# An antibody Fv at the surface of RimM

The starting design is an antibody Fv that spreads its VH loops and VL CDR2 across the ribosome maturation factor RimM from Desulfobacterales, possibly a single domain of that protein. All structures here are computed, and every verdict on binding comes from a prediction, not a measurement.

Target: MLQGDYLLIGKIVGVHGLKGVLKIVSFAESLSFFIPDSELILKHAGHEQQTCIVKWSKPHKQQNVLLCLYGIDNCTQAESLIDYELFVEASCLPELEQGTYYWKDLIGLWVFTEDETFLGELVSIMPTGSNDVYVIKDRDKEILIPALESVVLNINLEDQIMQVRLPEGLL

Starting design: VH: EVHLLESGGNLVQPGGSLRLSCAASGFTFMARSMSWVRQAPGKGLEWVSGVNPKGRSTDYADAVKGRFTITRDNSKNTLYLQMNSLRAEDTAIYYCAKLSLVKKKYIFLSWGQGTLVTVSS VL: DIQMTQSPSSLSASVGDRVTITCQASQDISNGLAWYQQKPGKAPELRIYDASKLLTGVPSRFSGSGSGTDFTFTISSLQPEDIATYYCQQALKYPLTFGPGTKVDIK

Here is the predicted structure of the unmutated complex.
Amino acid sequence: MLQGDYLLIGKIVGVHGLKGVLKIVSFAESLSFFIPDSELILKHAGHEQQTCIVKWSKPHKQQNVLLCLYGIDNCTQAESLIDYELFVEASCLPELEQGTYYWKDLIGLWVFTEDETFLGELVSIMPTGSNDVYVIKDRDKEILIPALESVVLNINLEDQIMQVRLPEGLL
Amino acid sequence: EVHLLESGGNLVQPGGSLRLSCAASGFTFMARSMSWVRQAPGKGLEWVSGVNPKGRSTDYADAVKGRFTITRDNSKNTLYLQMNSLRAEDTAIYYCAKLSLVKKKYIFLSWGQGTLVTVSS
Amino acid sequence: DIQMTQSPSSLSASVGDRVTITCQASQDISNGLAWYQQKPGKAPELRIYDASKLLTGVPSRFSGSGSGTDFTFTISSLQPEDIATYYCQQALKYPLTFGPGTKVDIK
């Protein structure tokens, strides 16, 4: 839900453990907003908004996410954030421009899921009548990834990394 | 919890060699660029070298280019810096640092404790 | 390469004083500026990125401003635990470069 230039993506509802891990109810369909090094904005009525950077996240029960942030290292800090809402800037939602990448620049990228599971290296691209298919290999495993906006979430040519969202059951 | 631990700092003579190591844990090491940043005694911070996740793309500060080699072993979650032809001006604490791209800007979110390299006769 | 300068090189102030440190880049870096705090004997720690964004967990007495080539870091009410050296860093492109640092002490 947009609130001006921000999109609401979750709410901190509790603390997990003693090391500053937050329990989040996610309003997003996937973990794509919670991948490491993502910037999030914390808001709570009567307080100035804060920016934060994700250290790690992982699923916790169906609708919950465990979230660890840089700068939040203990239970006291984490408890002070209960009831804060999590936002992303709306201007940062589009990360990939269609047609801005040469195939030569994509060959060799390491491909990860949005939760940082390594899938392999992009070794070839198969053109089709509708969408290109990226061929990802890890030793003797092969995964075919459609080059769809809903699937390819991020390309970082400097780091030689691609992040993808796998449909459930695609492995 | 992100943790970086440097080792291998020592006293060496000019012209000598030394290899630094950095053990990493608490994050997906193979998915992150890494850097070495040094600090000479009483001086400021100086970026020394960086390497991308695959280990193929490397960059070096001019002062160390040709003498230092950054490498990584993703199977061991370890970053290395091979330092050859050492000079007195290489005397510094060497920090291992996780480089993060946040909003298309390069920032150092996690640092090790540092390891001291002393180059003197 | 983008050179960074800082001013002053050192300062002493009383607890509660407002402290201001400036940083200048040799070319336009937009908002690509980070500030690090290094306490004696410790590694640096990020406090501010994108010139003005305060990292979560950093006290609200810290702030940053500026864009382009001229940047300011402010501690609104200096505390004893703020004794440190502060560094700016241009975050736009390789080689990443730091300012020479500003040492902050209590009188």

Numbering is sequential along each chain. Binder residues are marked VH or VL, and unmarked residues belong to the target.

VH Met30 rests on the aromatic patch of Trp110, Phe112 and Phe118, while VH CDR2 reaches Asp159, Gln160 and Ile161. VH CDR3 and VL CDR2 cover Ile53 and Tyr70. Around these patches, basic side chains meet Asp37, Glu39, Glu89, Glu116 and Glu121. Each trial is compared with the reference, the best design up to that point.

## Asp37 and the acidic loop at Glu158

Trial 1 is VH G26L + VH S100G. VH Gly26, in CDR1, has no lasting target contact, and VH Ser100, in CDR3, hydrogen-bonds to Asp37. The pair is predicted to be neutral and is not kept. The leucine finds no partner and the glycine only grazes Asp37, so the serine's hydrogen bond appears dispensable.

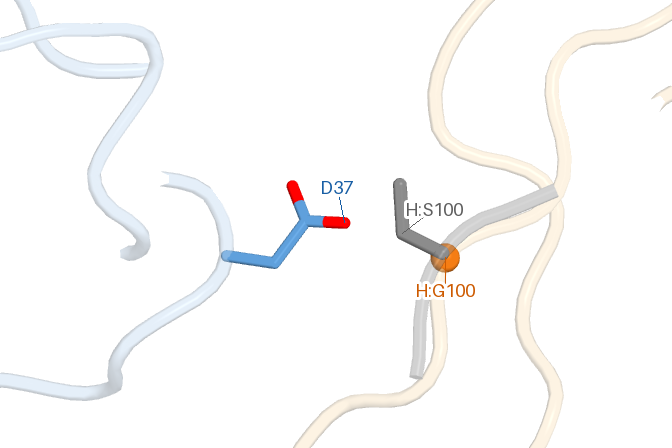
VH S100G beside Asp37, with the old side chain gray, the new one orange and target residues blue. In every panel, a dashed line is a polar contact in that particular model; the description keeps to bonds found in a majority of the models.

Trial 2, VH R32E + VH L101H, replaces a CDR1 arginine that forms salt bridges with Asp37 and Glu116, and a CDR3 leucine that brushes Asp37 and Asn156. Predicted affinity falls sharply. No reliable pose emerges. A carboxylate between acidic residues would plausibly be repelled, though the histidine may contribute.

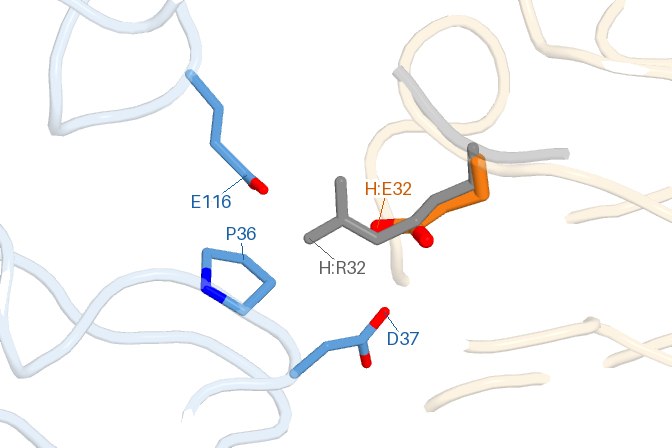
VH R32E with Pro36, Asp37 and Glu116.

Trial 3, VH Y106R, changes a CDR3 tyrosine that only skims Glu158. The mutation is predicted to be beneficial and enters the reference. The arginine forms a salt bridge with Glu158, and this long, positive side chain probably suits the acidic loop well enough to offset the loss of VH Arg32's bridge to Asp37.

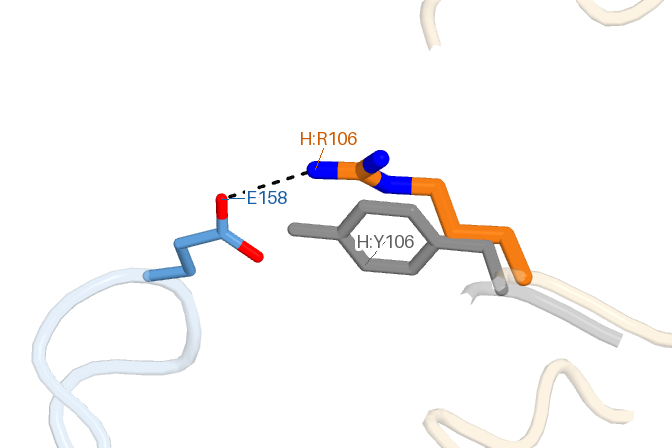
VH Y106R with Glu158.

## The surface around Ile53

Trial 4 combines VH L109S + VL Y49R. VH Leu109, in CDR3, lies against Ile53 and Tyr70; the framework residue VL Tyr49 covers Glu39 and Ile53 and hydrogen-bonds to Glu39 and Thr51. The combination is predicted to be deleterious. The pose shifts, with the serine out of steady contact and the arginine just reaching Asp37. Both mutations strip nonpolar cover from Ile53, a likely cost even among acidic neighbours.

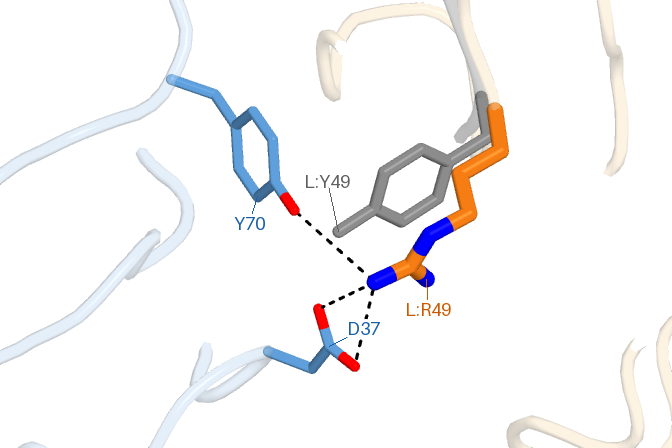
VL Y49R with Asp37 and Tyr70, the old binder laid onto the new pose.

In trial 5, VH T28S + VH S100K, the original residues hydrogen-bond to Glu116 and Asp37, respectively. Predicted affinity falls. The new serine touches Glu116 without a hydrogen bond. The lysine bonds to the Asp37 backbone and reaches Ile53, but VH Val102 loses its contact with Ile53. Either the missing CDR1 bond or the disturbed CDR3 packing could be responsible.

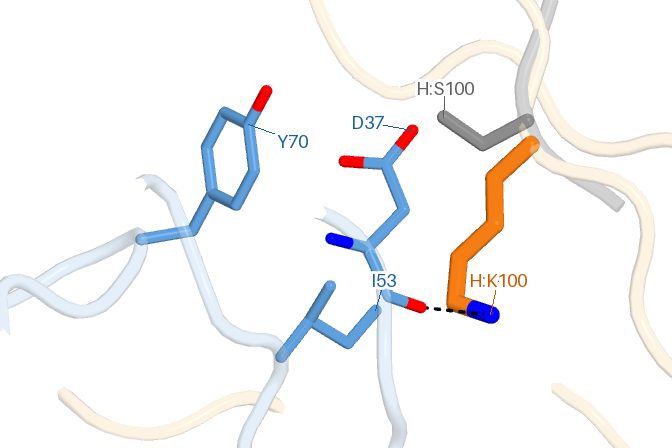
VH S100K with Asp37, Ile53 and Tyr70.

## The stretch from Asn156 to Gln160

Trial 6 makes VH S33L + VH L101I. VH Ser33, in CDR1, hydrogen-bonds to Asp159, while VH Leu101 lightly touches Asp37, Asn156 and Glu158. The prediction is strongly deleterious. The complex cannot be placed with confidence. Leucine may crowd Asp159 while denying it a hydrogen bond, but the isoleucine's effect cannot be separated.

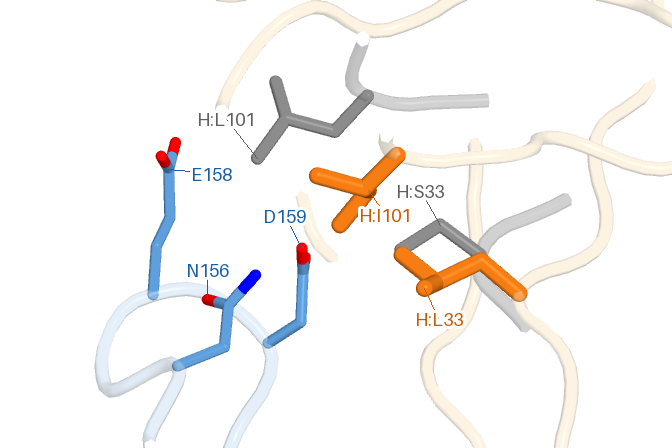
VH L101I and VH S33L with Asn156, Glu158 and Asp159.

Trial 7, VH R56S + VH S57K, alters two CDR2 residues that lack steady target contacts. Predicted affinity rises, and both mutations are carried forward. The serine hydrogen-bonds to Gln160, while the lysine lies along Gln160 and bonds to the Leu157 backbone. Putting idle positions to work probably explains the gain, which belongs to the pair.

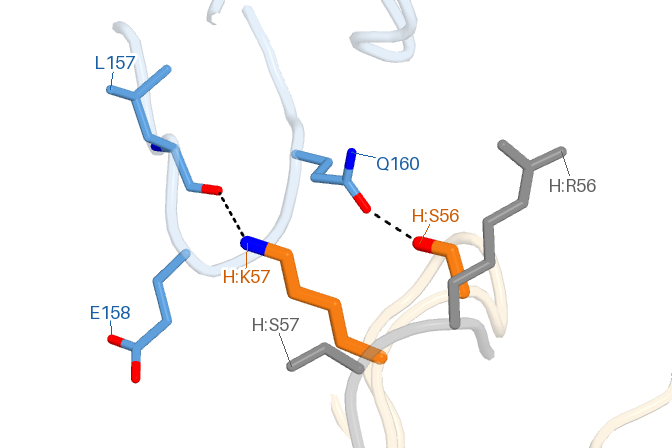
VH S57K and VH R56S with Leu157, Glu158 and Gln160.

## Between Asp37 and Ile53

Trial 8, VH S100I, removes the hydroxyl that bonds to Asp37. Predicted affinity is about unchanged, and the reference stands. Isoleucine nestles against Asp37 and Ile53, apparently trading a hydrogen bond for packing of similar value.

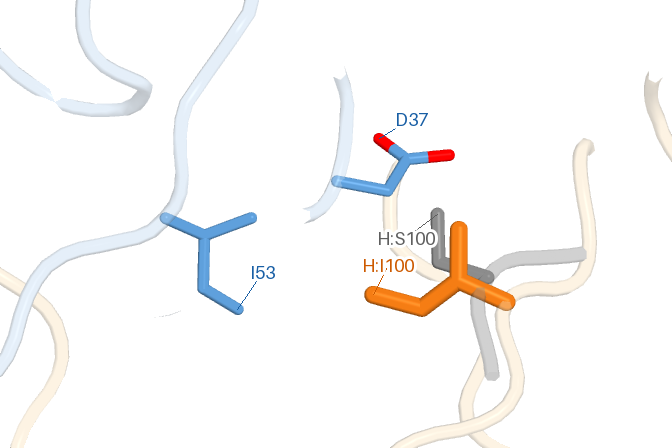
VH S100I with Asp37 and Ile53.

## VH CDR2 beside Trp110

Trial 9 is VH P53L + VL L54E, one mutation in each CDR2. VH Pro53 sits against Asp159 and Ile161, and the backbone of VL Leu54 hydrogen-bonds to Thr51. Predicted affinity drops steeply. The new leucine also reaches Trp110, but the glutamate scarcely meets Thr51. The links from VH Ser33 to Asp159, VH Lys54 to Glu121 and VH Ser56 to Gln160 disappear. Replacing the compact, rigid proline may unsettle the loop, and added negative charge could also hurt.

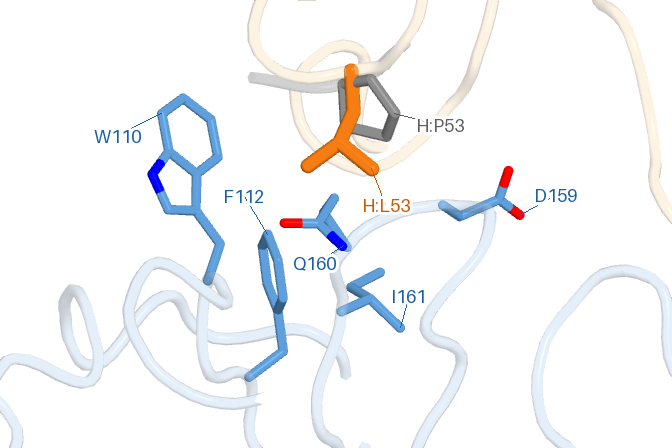
VH P53L with Trp110, Phe112, Asp159, Gln160 and Ile161.

Trial 10 introduces VH K54P + VH S56R. VH Lys54 touches Trp110, bonds to the Gly108 backbone and pairs with Glu121; VH Ser56 bonds to Gln160. The pair is predicted to be beneficial and joins the reference. Proline fits against Trp110 and Gln160, while arginine takes over the links to Gly108 and Glu121. VH Asn52 also gains a bond to the Glu158 backbone. Arginine was idle here in the starting design, so its usefulness probably depends on the lysine vacating that site.

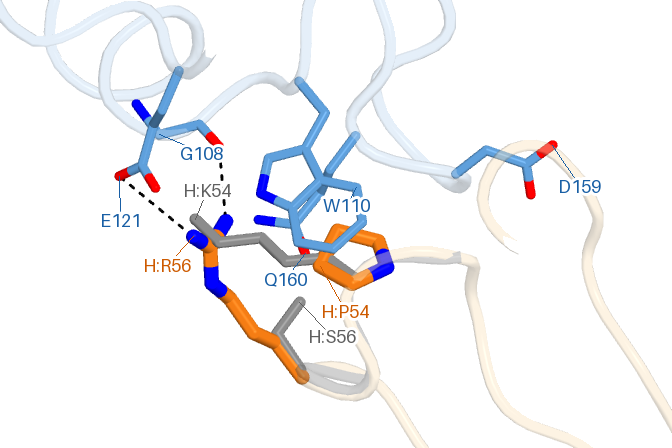
VH K54P and VH S56R with Gly108, Trp110, Glu121, Asp159 and Gln160.

Trial 11, VH P54Y + VH I107M, replaces that proline against Trp110 and Gln160, along with a CDR3 isoleucine that grazes Ile53. This is predicted to be strongly deleterious. Tyrosine keeps only the Trp110 contact, and methionine has no steady partner. VH Asn52, VH Arg56 and VH Lys57 lose their links to Glu158, Glu121 and Leu157, respectively, suggesting that the bulky ring displaces CDR2.

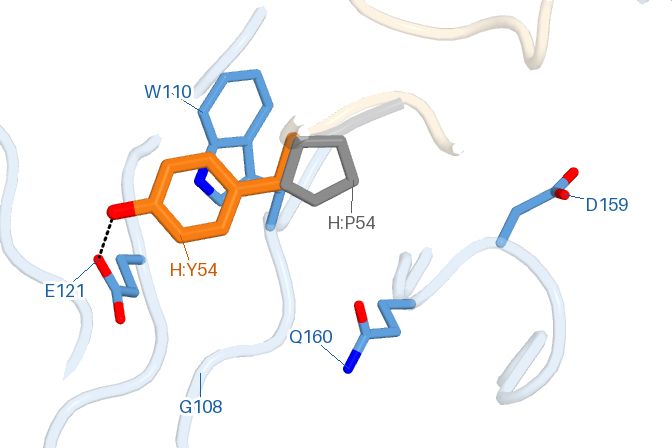
VH P54Y with Gly108, Trp110, Glu121, Asp159 and Gln160.

## VH CDR3 between Asp37 and Asp159

Trial 12 pairs VH S100I + VH L101Q. The serine bonds to Asp37, and the leucine makes glancing contact with Asp37 and Asn156. Predicted affinity rises, and the reference takes both mutations. Isoleucine again meets Asp37 and Ile53, while glutamine hydrogen-bonds to Glu158 and Asp159. Since VH S100I alone was neutral on an earlier reference, the amide's fit to the acidic loop is the likelier source of the gain.

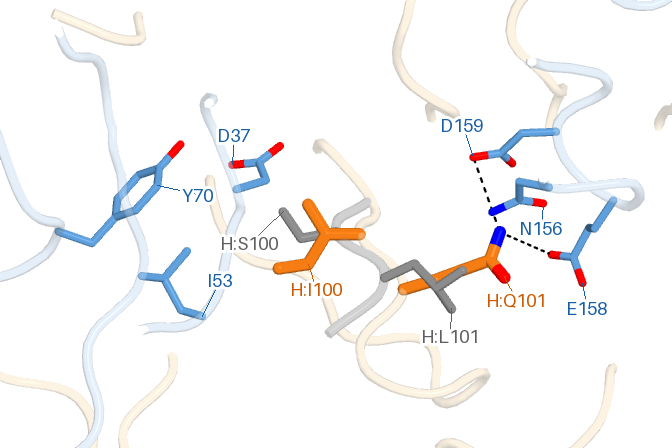
VH S100I and VH L101Q with Asp37, Ile53, Tyr70, Asn156, Glu158 and Asp159.

## The aromatic patch and its polar borders

Trial 13, VH T28I + VH P54Y, removes the threonine that bonds to Glu116 and the proline beside Trp110 and Gln160. A large fall in affinity is predicted. No dependable pose is found. Isoleucine cannot supply the hydrogen bond, and tyrosine's presence in another poor design casts suspicion on it, although neither mutation is tested alone.

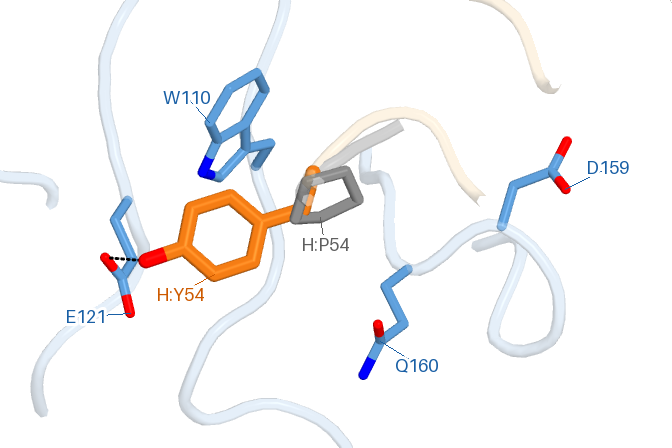
VH P54Y with Trp110, Glu121, Asp159 and Gln160.

Trial 14, VH M30F, changes the CDR1 methionine lying on Trp110, Phe112 and Phe118. By itself, this mutation is predicted to be strongly deleterious. Phenylalanine touches the same residues, so the contacts do not explain the loss. A flexible methionine may follow this surface better than a rigid ring can.

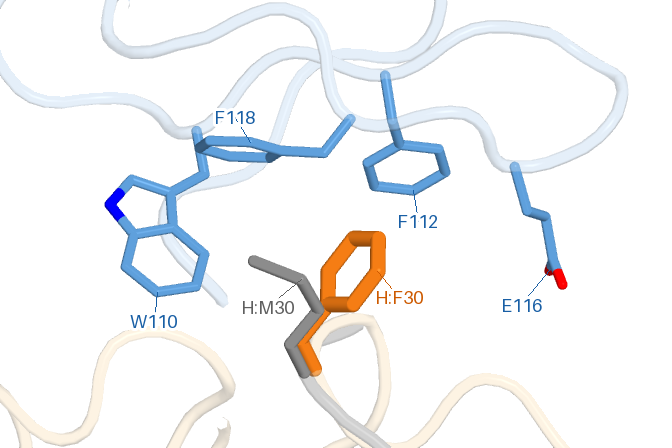
VH M30F with Trp110, Phe112, Glu116 and Phe118.

Trial 15 is VH S33E + VH I100S. VH Ser33 bonds to Asp159, and VH Ile100 contacts Asp37 and Ile53. Predicted affinity falls. The restored serine bonds to Asp37, but the glutamate brings its negative charge close to Asp159. Repulsion is the likelier cause, since serine and isoleucine at VH position 100 were comparable earlier.

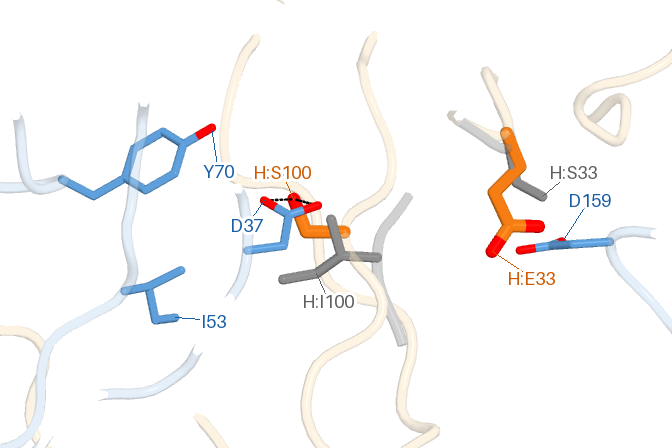
VH I100S and VH S33E with Asp37, Ile53, Tyr70 and Asp159.

## The whole interface

The best design overall comes from trial 12. It carries VH K54P + VH S57K + VH S100I + VH L101Q + VH Y106R, with VH Arg56 restored. Its interface is confidently modelled, and its predicted affinity is far above that of the start.

Final design: VH: EVHLLESGGNLVQPGGSLRLSCAASGFTFMARSMSWVRQAPGKGLEWVSGVNPPGRKTDYADAVKGRFTITRDNSKNTLYLQMNSLRAEDTAIYYCAKLIQVKKKRIFLSWGQGTLVTVSS VL: DIQMTQSPSSLSASVGDRVTITCQASQDISNGLAWYQQKPGKAPELRIYDASKLLTGVPSRFSGSGSGTDFTFTISSLQPEDIATYYCQQALKYPLTFGPGTKVDIK

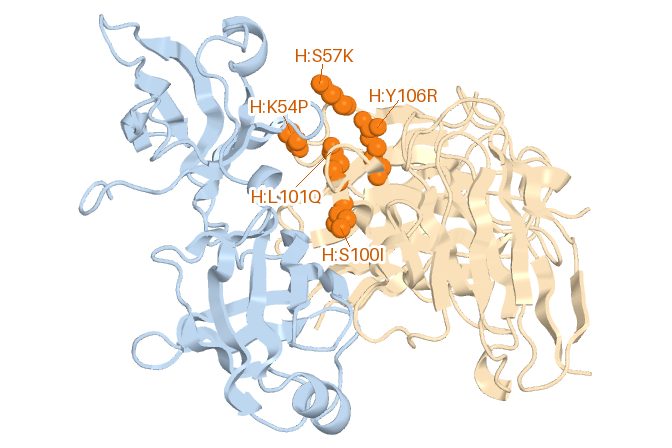
The whole final complex, with the target pale blue, the binder pale orange and side chains that differ from the start as orange spheres.

The predictions favor a binder that answers RimM's acidic residues with positive charges and hydrogen-bond donors. VH Arg32 meets Asp37 and Glu116, VH Arg56 meets Glu121, and VH Arg106 meets Glu158. VH Thr28, VH Ser33, VH Lys57 and VH Gln101 supply hydrogen bonds to Glu116 and the loop from Leu157 to Asp159.

At the nonpolar patches, the predictions favor flexible VH Met30 on the aromatic residues, compact VH Pro53 and VH Pro54 nearby, and VH Leu109 and VL Tyr49 over Ile53. VH position 100 tolerates glycine, serine or isoleucine.

The clearest thing to avoid is phenylalanine at VH position 30. On the less certain evidence of paired mutations, the predictions also disfavor acids at VH positions 32 and 33, bulky replacements at VH positions 33, 53 and 54, and uncovering Ile53.